The binder covers a surface of an NTP transferase domain-containing protein from the Rhizobium/Agrobacterium group, made up of a β-strand, the loops at either end of it and parts of nearby helices. All structures and binding effects described here are computed, and none has been measured.

Target sequence: GLQHFRDHPSGASHMLTAPSDSPFFPDDLASKLLDHLPDENTIVIAASKGQVHPVFALWPLALVEDLENWLAEDDNRRIRSFLARHPTIGVSFPPVESATSSIDPFFNINTPEELSQAQTFLKSLTP

Starting binder, 82 residues: MLIFKILIGKKLSDEEKKEIKRRIDISMKATKEDFIKLGKDEKKVEKVFKKIEKEYNKMGDDYSIKAIDFIYSFSRALLELR

Co-folded model of the target and the binder:
């Protein structure tokens, strides 16, 4: 279950980010990322199938001010370069399962084909 | 695409809660208007955003862990409209 994660006297140490276009992300996203958080200076990023997903991450508050522009700009090497300069941990999540298929929990919808995949999988969850 | 930002472990001031609410309200309105501009059925858009509002209201002023339930519901509801 979810633990008490606030910094008792000083308030929050991290900000969790998550996008609106990933409808299958894990319901234990926050708790699992926080369980792996070693200190207030480390970035903790969700991963699946060996791939990190920076839009699903815990960011130290000291780093947050510029992040919105970096995450919204799909272009790039800037976010990977930024991550390389800070302590970072990846946390792996399993596929989301239905009776008939599975989907990556961090699957996001950018194309009509991806939209069709998501709609099909959603129907498999709710027969 | 919207990116939700959830402060973990911070006790939010009343001013911070007001600002977060303002930003979410603006984002929801803008997203709703975008679907209408794309030609989606306005009655369907209204119905889906009514569901999103209900989930948003369940969060209350707990803009940390309970916000995750809201984001999950929001993502699923938007999938219905696309």
């Amino acid at each position: 279950g979810l633990q008490h994660f606030r910094d008792h006297p000083s308030g929050a140490s991290h900000m969790l980010t998550a996008p609106s276009d990933s409808p299958f992300f894990p319901d234990d996203l926050a708790s699992k990322l926080l369980d792996h958080l070693p200190d207030e200076n480390t970035i903790v990023i969700a991963a699946s199938k060996g791939q990190v997903h920076p839009v699903f991450a815990l960011w130290p508050l000291a780093l947050v001010e510029d992040l919105e522009n970096w995450l919204a700009e799909d272009d790039n090497r800037r976010i990977r370069s930024f991550l390389a300069r800070h302590p970072t941990i990846g946390v792996s999540f399993p596929p989301v399962e239905s009776a008939t298929s599975s989907i990556d929990p961090f699957f996001n919808i950018n194309t009509p084909e991806e939209l069709s995949q998501a709609q099909t999988f959603l129907k498999s969850l709710t027969p | 695409m919207l990116i939700f930002k959830i402060l973990i472990g911070k006790k939010l001031s009343d001013e911070e809660k007001k600002e977060i609410k303002r930003r979410i309200d603006i984002s929801m309105k803008a997203t709703k208007e975008d679907f209408i501009k794309l030609g989606k059925d306005e009655k369907k858009v209204e119905k889906v955003f009514k569901k999103i509002e209900k989930e948003y209201n369940k969060m209350g002023d707990d803009y940390s862990i309970k916000a995750i339930d809201f984001i999950y519901s929001f993502s699923r509801a938007l999938l219905e409209l696309r």

The binder's first strand pairs with the target's strand through backbone hydrogen bonds to H14, L16 and A18. Its third helix lies over target P23 and F25 and reaches toward target L115 and L122. Each mutant is built on the best design so far, the incumbent, and compared with it.

## Mutant 1: L7A and R76Y

Against the target, the L7A/R76Y form is predicted to perform far worse than the incumbent. Binder L7 originally rests on target M15, while binder R76 hydrogen-bonds to the backbone of target P23 and touches F24 and L122. The mutant has no reliable bound position, and either mutation could be responsible.

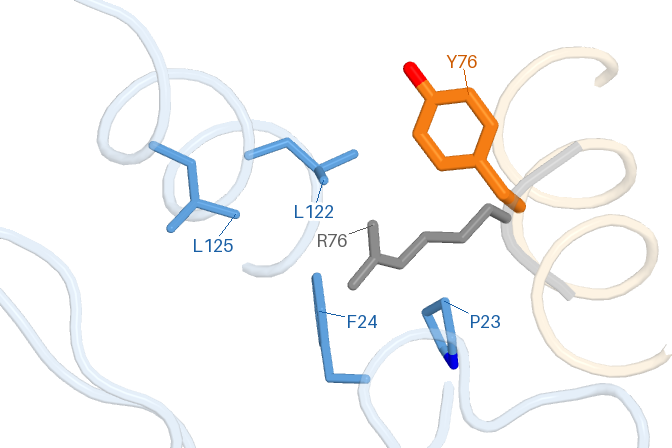
R76Y near target P23, F24, L122 and L125, with the old side chain gray, the new one orange and target residues blue. Each close-up shows one of several predicted models, with close polar atoms joined by dashes; a bond that most other predictions lack is treated as absent in the text.

## Mutant 2: I8L and R76I

With I8L and R76I, predicted affinity falls. Binder I8, on the strand, normally lies against target H14, L16 and L34, but again no dependable pose emerges. Both mutants so far remove R76, suggesting that its hydrogen bond helps anchor the helix, though neither isolates it.

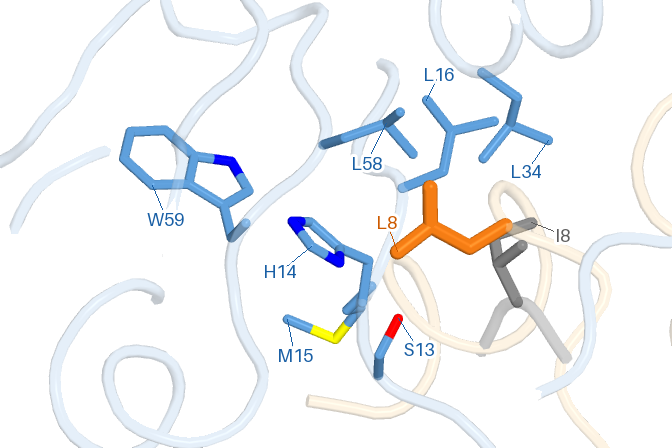
I8L, laid onto the earlier design's pose, near target H14, L16 and L34.

## Mutant 3: E19R

Versus the incumbent, the E19R variant is probably an equally good binder. Neither side chain at this first-helix position makes a steady target contact, which may be why the charge reversal is tolerated. E19 stays.

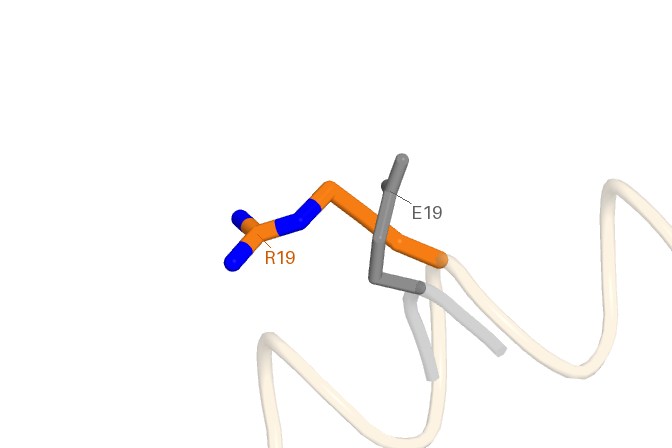
E19R, with no target residue close enough to draw.

## Mutant 4: M1Q and L7F

Bearing M1Q and L7F, the binder is expected to bind about as strongly as before. Binder Q1 keeps methionine's contacts with target P19 and D21 and adds a hydrogen bond to D21. Binder F7 reaches target L61 as well as M15. These additions bring no net benefit, and neither mutation is kept.

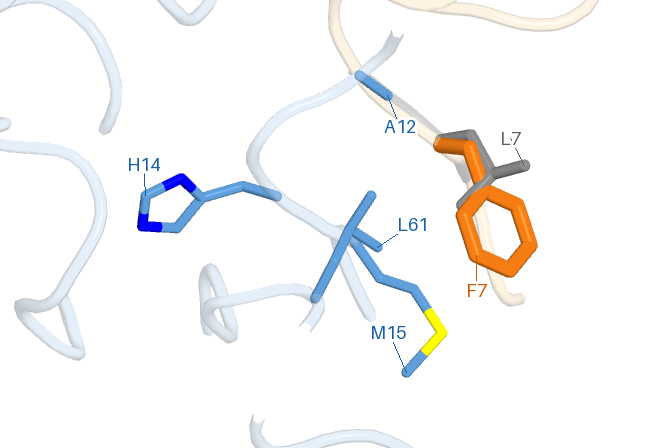
L7F near target M15 and L61.

## Mutant 5: K11R and Y72K

The K11R/Y72K form is predicted to outperform the incumbent. Binder R11, in a loop, only grazes target G11. In the third helix, K72 preserves tyrosine's packing on target F25, then adds a hydrogen bond to the F25 backbone and a salt bridge with target D27. That makes K72 the likelier contributor, and both mutations carry forward.

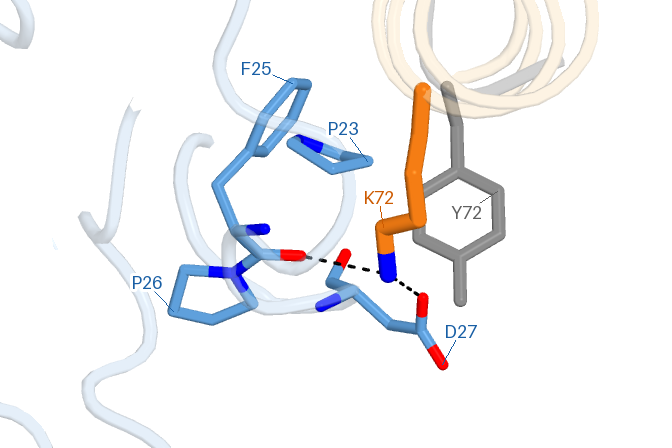
Y72K near target F25, P26 and D27.

## Mutant 6: I6F and E16D

When I6F and E16D are introduced, computed affinity drops. Binder F6 retains the backbone pairing with target L16. In the first helix, the shorter D16 loses glutamate's hydrogen bond to the backbone of target A12, and binder I8 comes unpaired from target S13. This end of the interface seems to loosen, through either mutation or both.

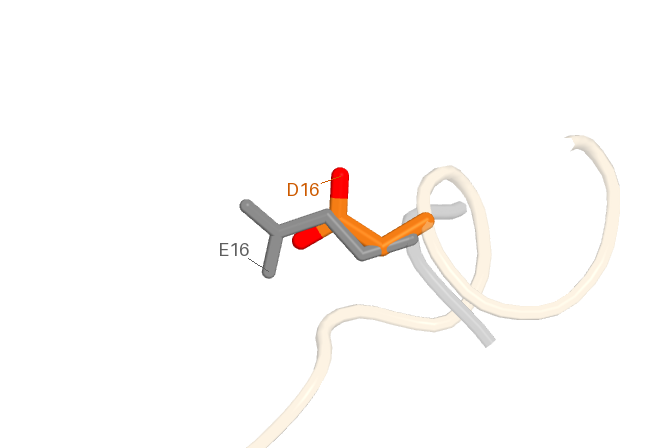
E16D, with the old binder laid onto the new pose and no target residue close enough to draw.

## Mutant 7: L2H and E16D

Versus the incumbent, the L2H/E16D variant is predicted to be much the stronger binder. Binder H2 makes the same backbone bonds to target S20 as leucine did. This time D16 hydrogen-bonds to target S10 and the backbones of G11 and A12, as suits a short carboxylate beside a loop. Its behavior evidently depends on the accompanying mutation, so credit goes to the pair, and both are kept.

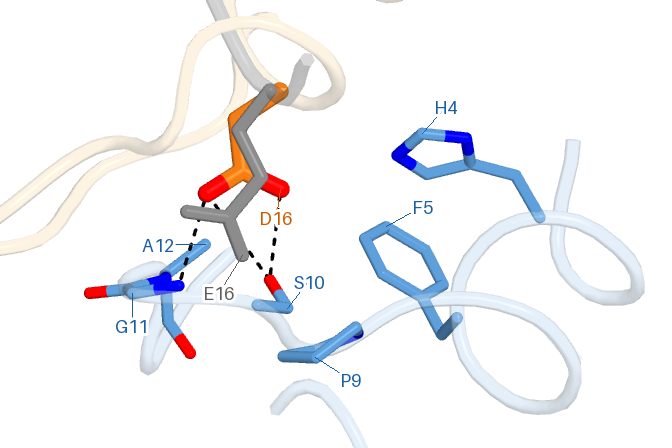
E16D near target S10, G11 and A12.

## Mutant 8: F4Y and E15N

Carrying F4Y and E15N, the binder is expected to bind far less strongly. Binder Y4 still pairs with target A18 and rests on S20, but N15 gives up glutamate's contact with target H8. Binder I71 and F74 also leave target A18 and S20, so the added hydroxyl may disturb nearby packing, although E15N could matter too.

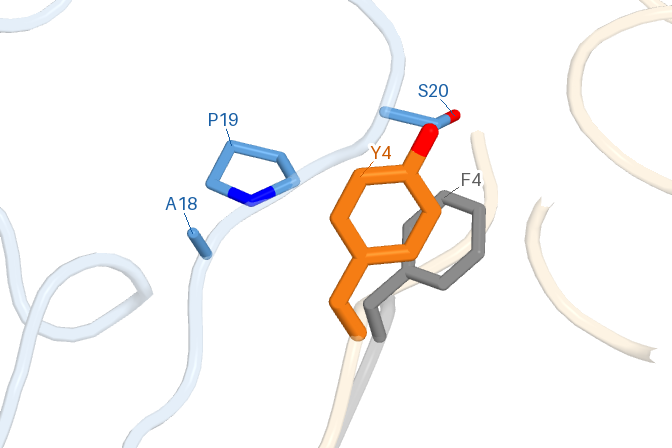
F4Y near target A18, P19 and S20.

## Mutant 9: K5Q

Against the target, the K5Q form is predicted to do better than the incumbent. This strand position loses its salt bridge with target E68, keeps M15 and gains packing on target L71. A neutral amide may sit more comfortably than a charge between these hydrophobic neighbors. Q5 joins the incumbent.

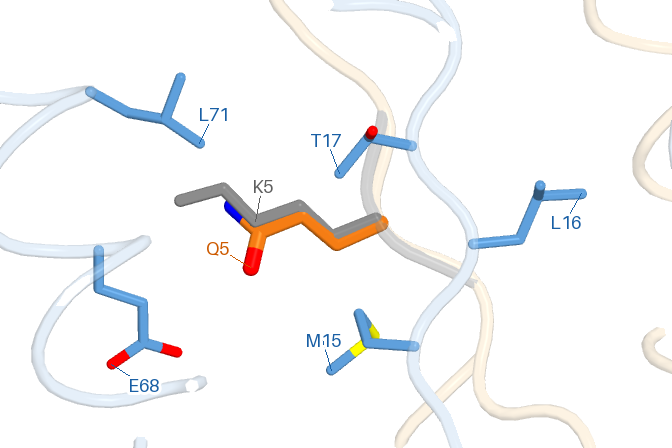
K5Q near target M15, E68 and L71.

## Mutant 10: I3V and I71L

With I3V and I71L, modelled affinity declines. On the strand, the smaller V3 keeps target T17, V55 and L71 but loses P19. In the third helix, binder L71 keeps target F25 but loses A18. Both isoleucines seem to fill their spaces better, though their effects cannot be separated.

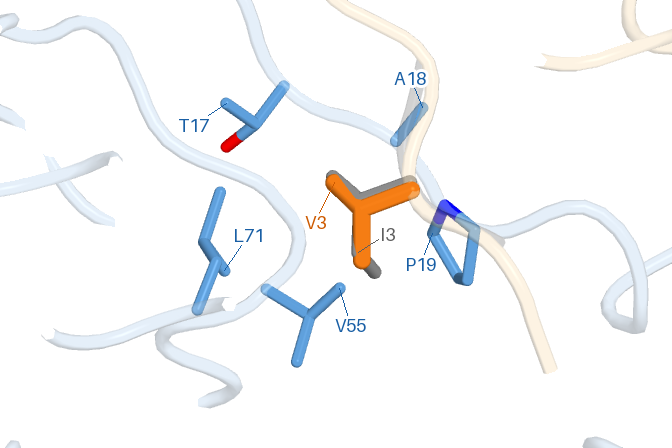
I3V near target T17, P19, V55 and L71.

## Mutant 11: G9L

The G9L variant is probably a much weaker binder than the incumbent. Where glycine only brushes the target loop, leucine presses on target G11 and A12, and neighboring binder I8 loses its hydrogen bonds to target S13 and its packing on H14. Glycine's small size and flexibility likely let the strand finish pairing.

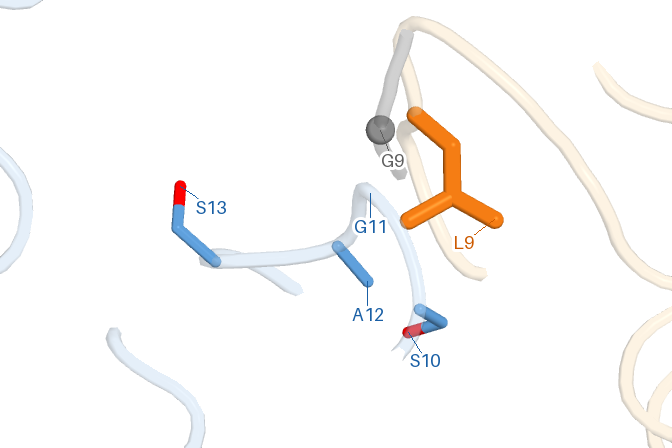
G9L near target G11, A12 and S13.

## Mutant 12: R22A and F74Y

Bearing R22A and F74Y, the binder is predicted to bind far more weakly. Binder position 22 loses only a glancing contact with target G1, and Y74 touches target S20 as phenylalanine did. Binder I8 and R82 each lose a hydrogen bond, to target S13 and S20 respectively, but the contacts hardly explain so large a drop.

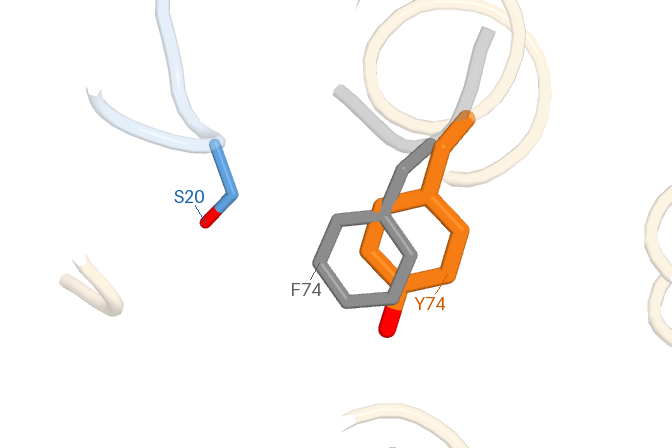
F74Y near target S20.

## Mutant 13: Q5L

The Q5L form is expected to perform worse than the incumbent. Leucine keeps target M15 but trades target L71 for E68, a carboxylate it cannot hydrogen-bond with. Taken with the lysine result, this suggests that the site prefers a side chain that is polar but uncharged.

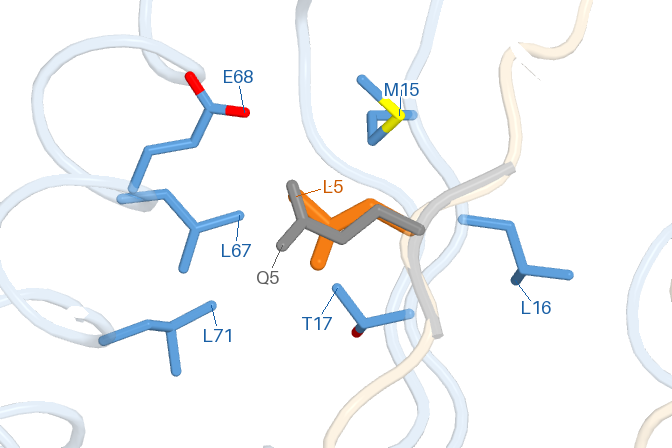
Q5L near target M15, E68 and L71.

## Mutant 14: I3F and L7H

Once I3F and L7H modify the strand, predicted affinity falls sharply. Binder F3 loses target T17, binder H7 loses target F5, and binder I8 slips off target H14. A bulky ring at position 3 or a polar one at position 7 may keep the strand from seating fully.

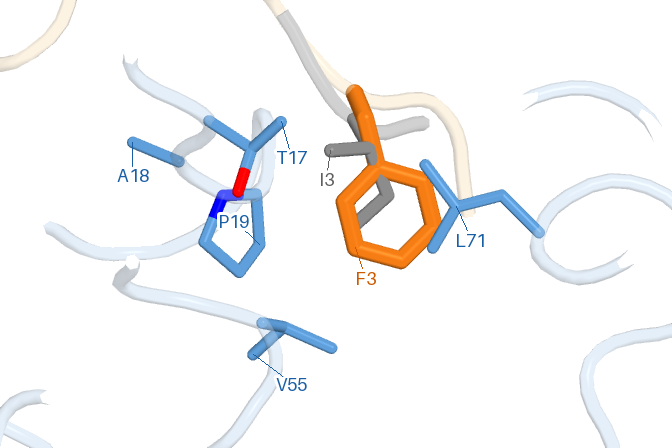
I3F near target T17, P19, V55 and L71.

## Mutant 15: K72Y

Versus the incumbent, the K72Y variant is predicted to be a far weaker binder. The restored tyrosine still lies on target F25, but the hydrogen bond to that backbone and the salt bridge with target D27 disappear. This single reversal isolates the value of lysine, most likely through its charged tip.

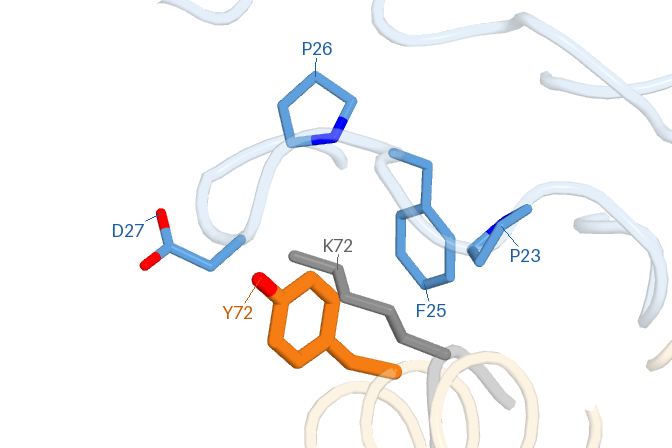
K72Y near target F25, P26 and D27.

## Mutant 16: S13I and R23Y

With S13I and R23Y, the binder is expected to hold the target much less tightly. Binder position 13 only skims the target loop either way. In the first helix, R23 lies on target M15 and forms a salt bridge with E68, whereas tyrosine merely brushes target Q3. That loss is the more plausible cause, though it is not isolated.

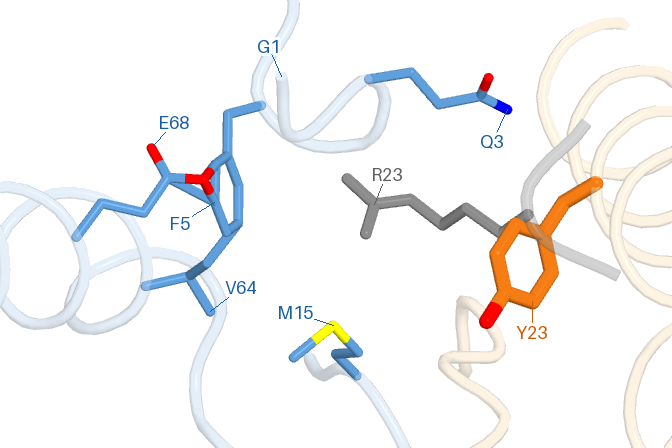
R23Y near target Q3, M15 and E68.

## Mutant 17: R23K and S75E

The R23K/S75E form is computed to perform far worse than the incumbent. Despite its charge, binder K23 makes no lasting target contact. In the third helix, E75 replaces serine's hydrogen bonds to the target S20 and S22 backbones with one to D21, bringing two negative charges together. Both mutations could hurt.

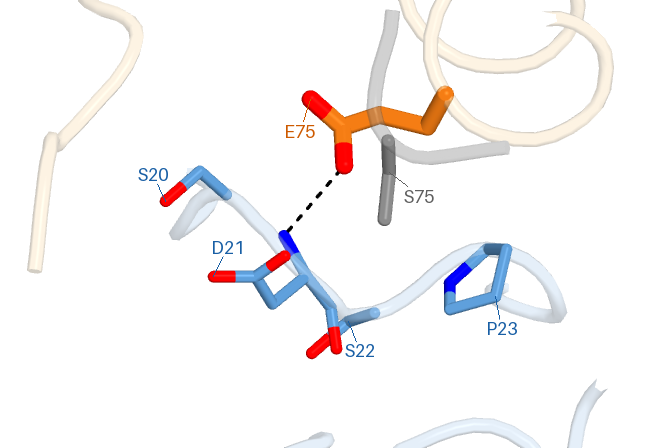
S75E near target S20, D21, S22 and P23.

## Mutant 18: I8L and D16P

Under I8L and D16P, predicted affinity goes down. Binder L8 stays paired with the target strand but no longer packs on target H14. Binder P16 touches target F5 and S10, yet cannot replace aspartate's hydrogen bonds to target H4, S10 and G11. Either loss may contribute.

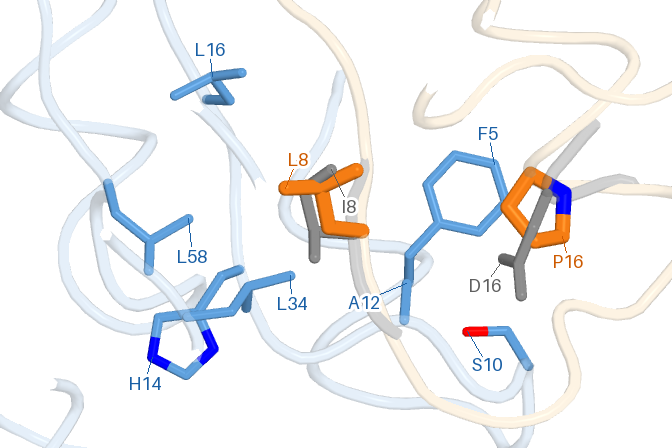
I8L and D16P near target F5, S10, H14, L16 and L34.

## Mutant 19: R22Y

The R22Y variant is probably as good a binder as the incumbent. Both side chains just skim target G1 from the first helix, so the interface seems to ask little of this position. R22 stays.

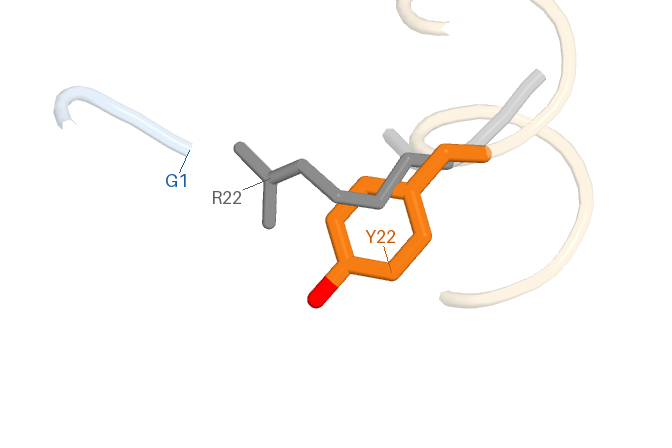
R22Y near target G1.

## What the target wants

The best design is mutant 9, which carries L2H, K5Q, K11R, E16D and Y72K and is predicted to bind far better than the starting binder.

Final sequence: MHIFQILIGKRLSDEDKKEIKRRIDISMKATKEDFIKLGKDEKKVEKVFKKIEKEYNKMGDDYSIKAIDFIKSFSRALLELR

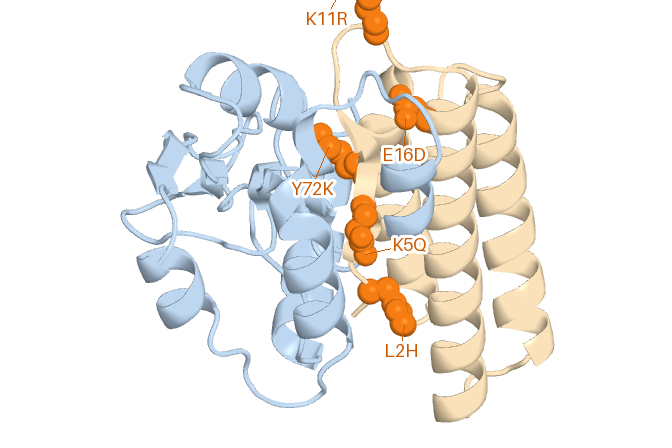
The final complex, with the target pale blue, the binder pale orange and side chains that differ from the start as orange spheres.

The predictions favor a binder strand that pairs with the target from S13 to S20. Single mutations give the firmest guidance: a neutral, polar Q5 beside target M15 and L71, a glycine at binder position 9, and a positive K72 reaching target D27 and the F25 backbone.

Paired mutations suggest keeping binder I3, L7, I8 and I71 for hydrophobic packing, along with F4 and F74 at target S20. They also favor binder D16, together with H2, for bonding to the target's S10 loop, R23 for target E68, and a small S75 and a long R76 for the target backbone from S20 to P23. Binder positions 19 and 22 appear more forgiving.

The predictions argue against bulk at binder position 9, leucine at 5 and tyrosine at 72, and more tentatively against an acid beside target D21. They favor contacts that leave the strand pairing intact over extra contacts for their own sake.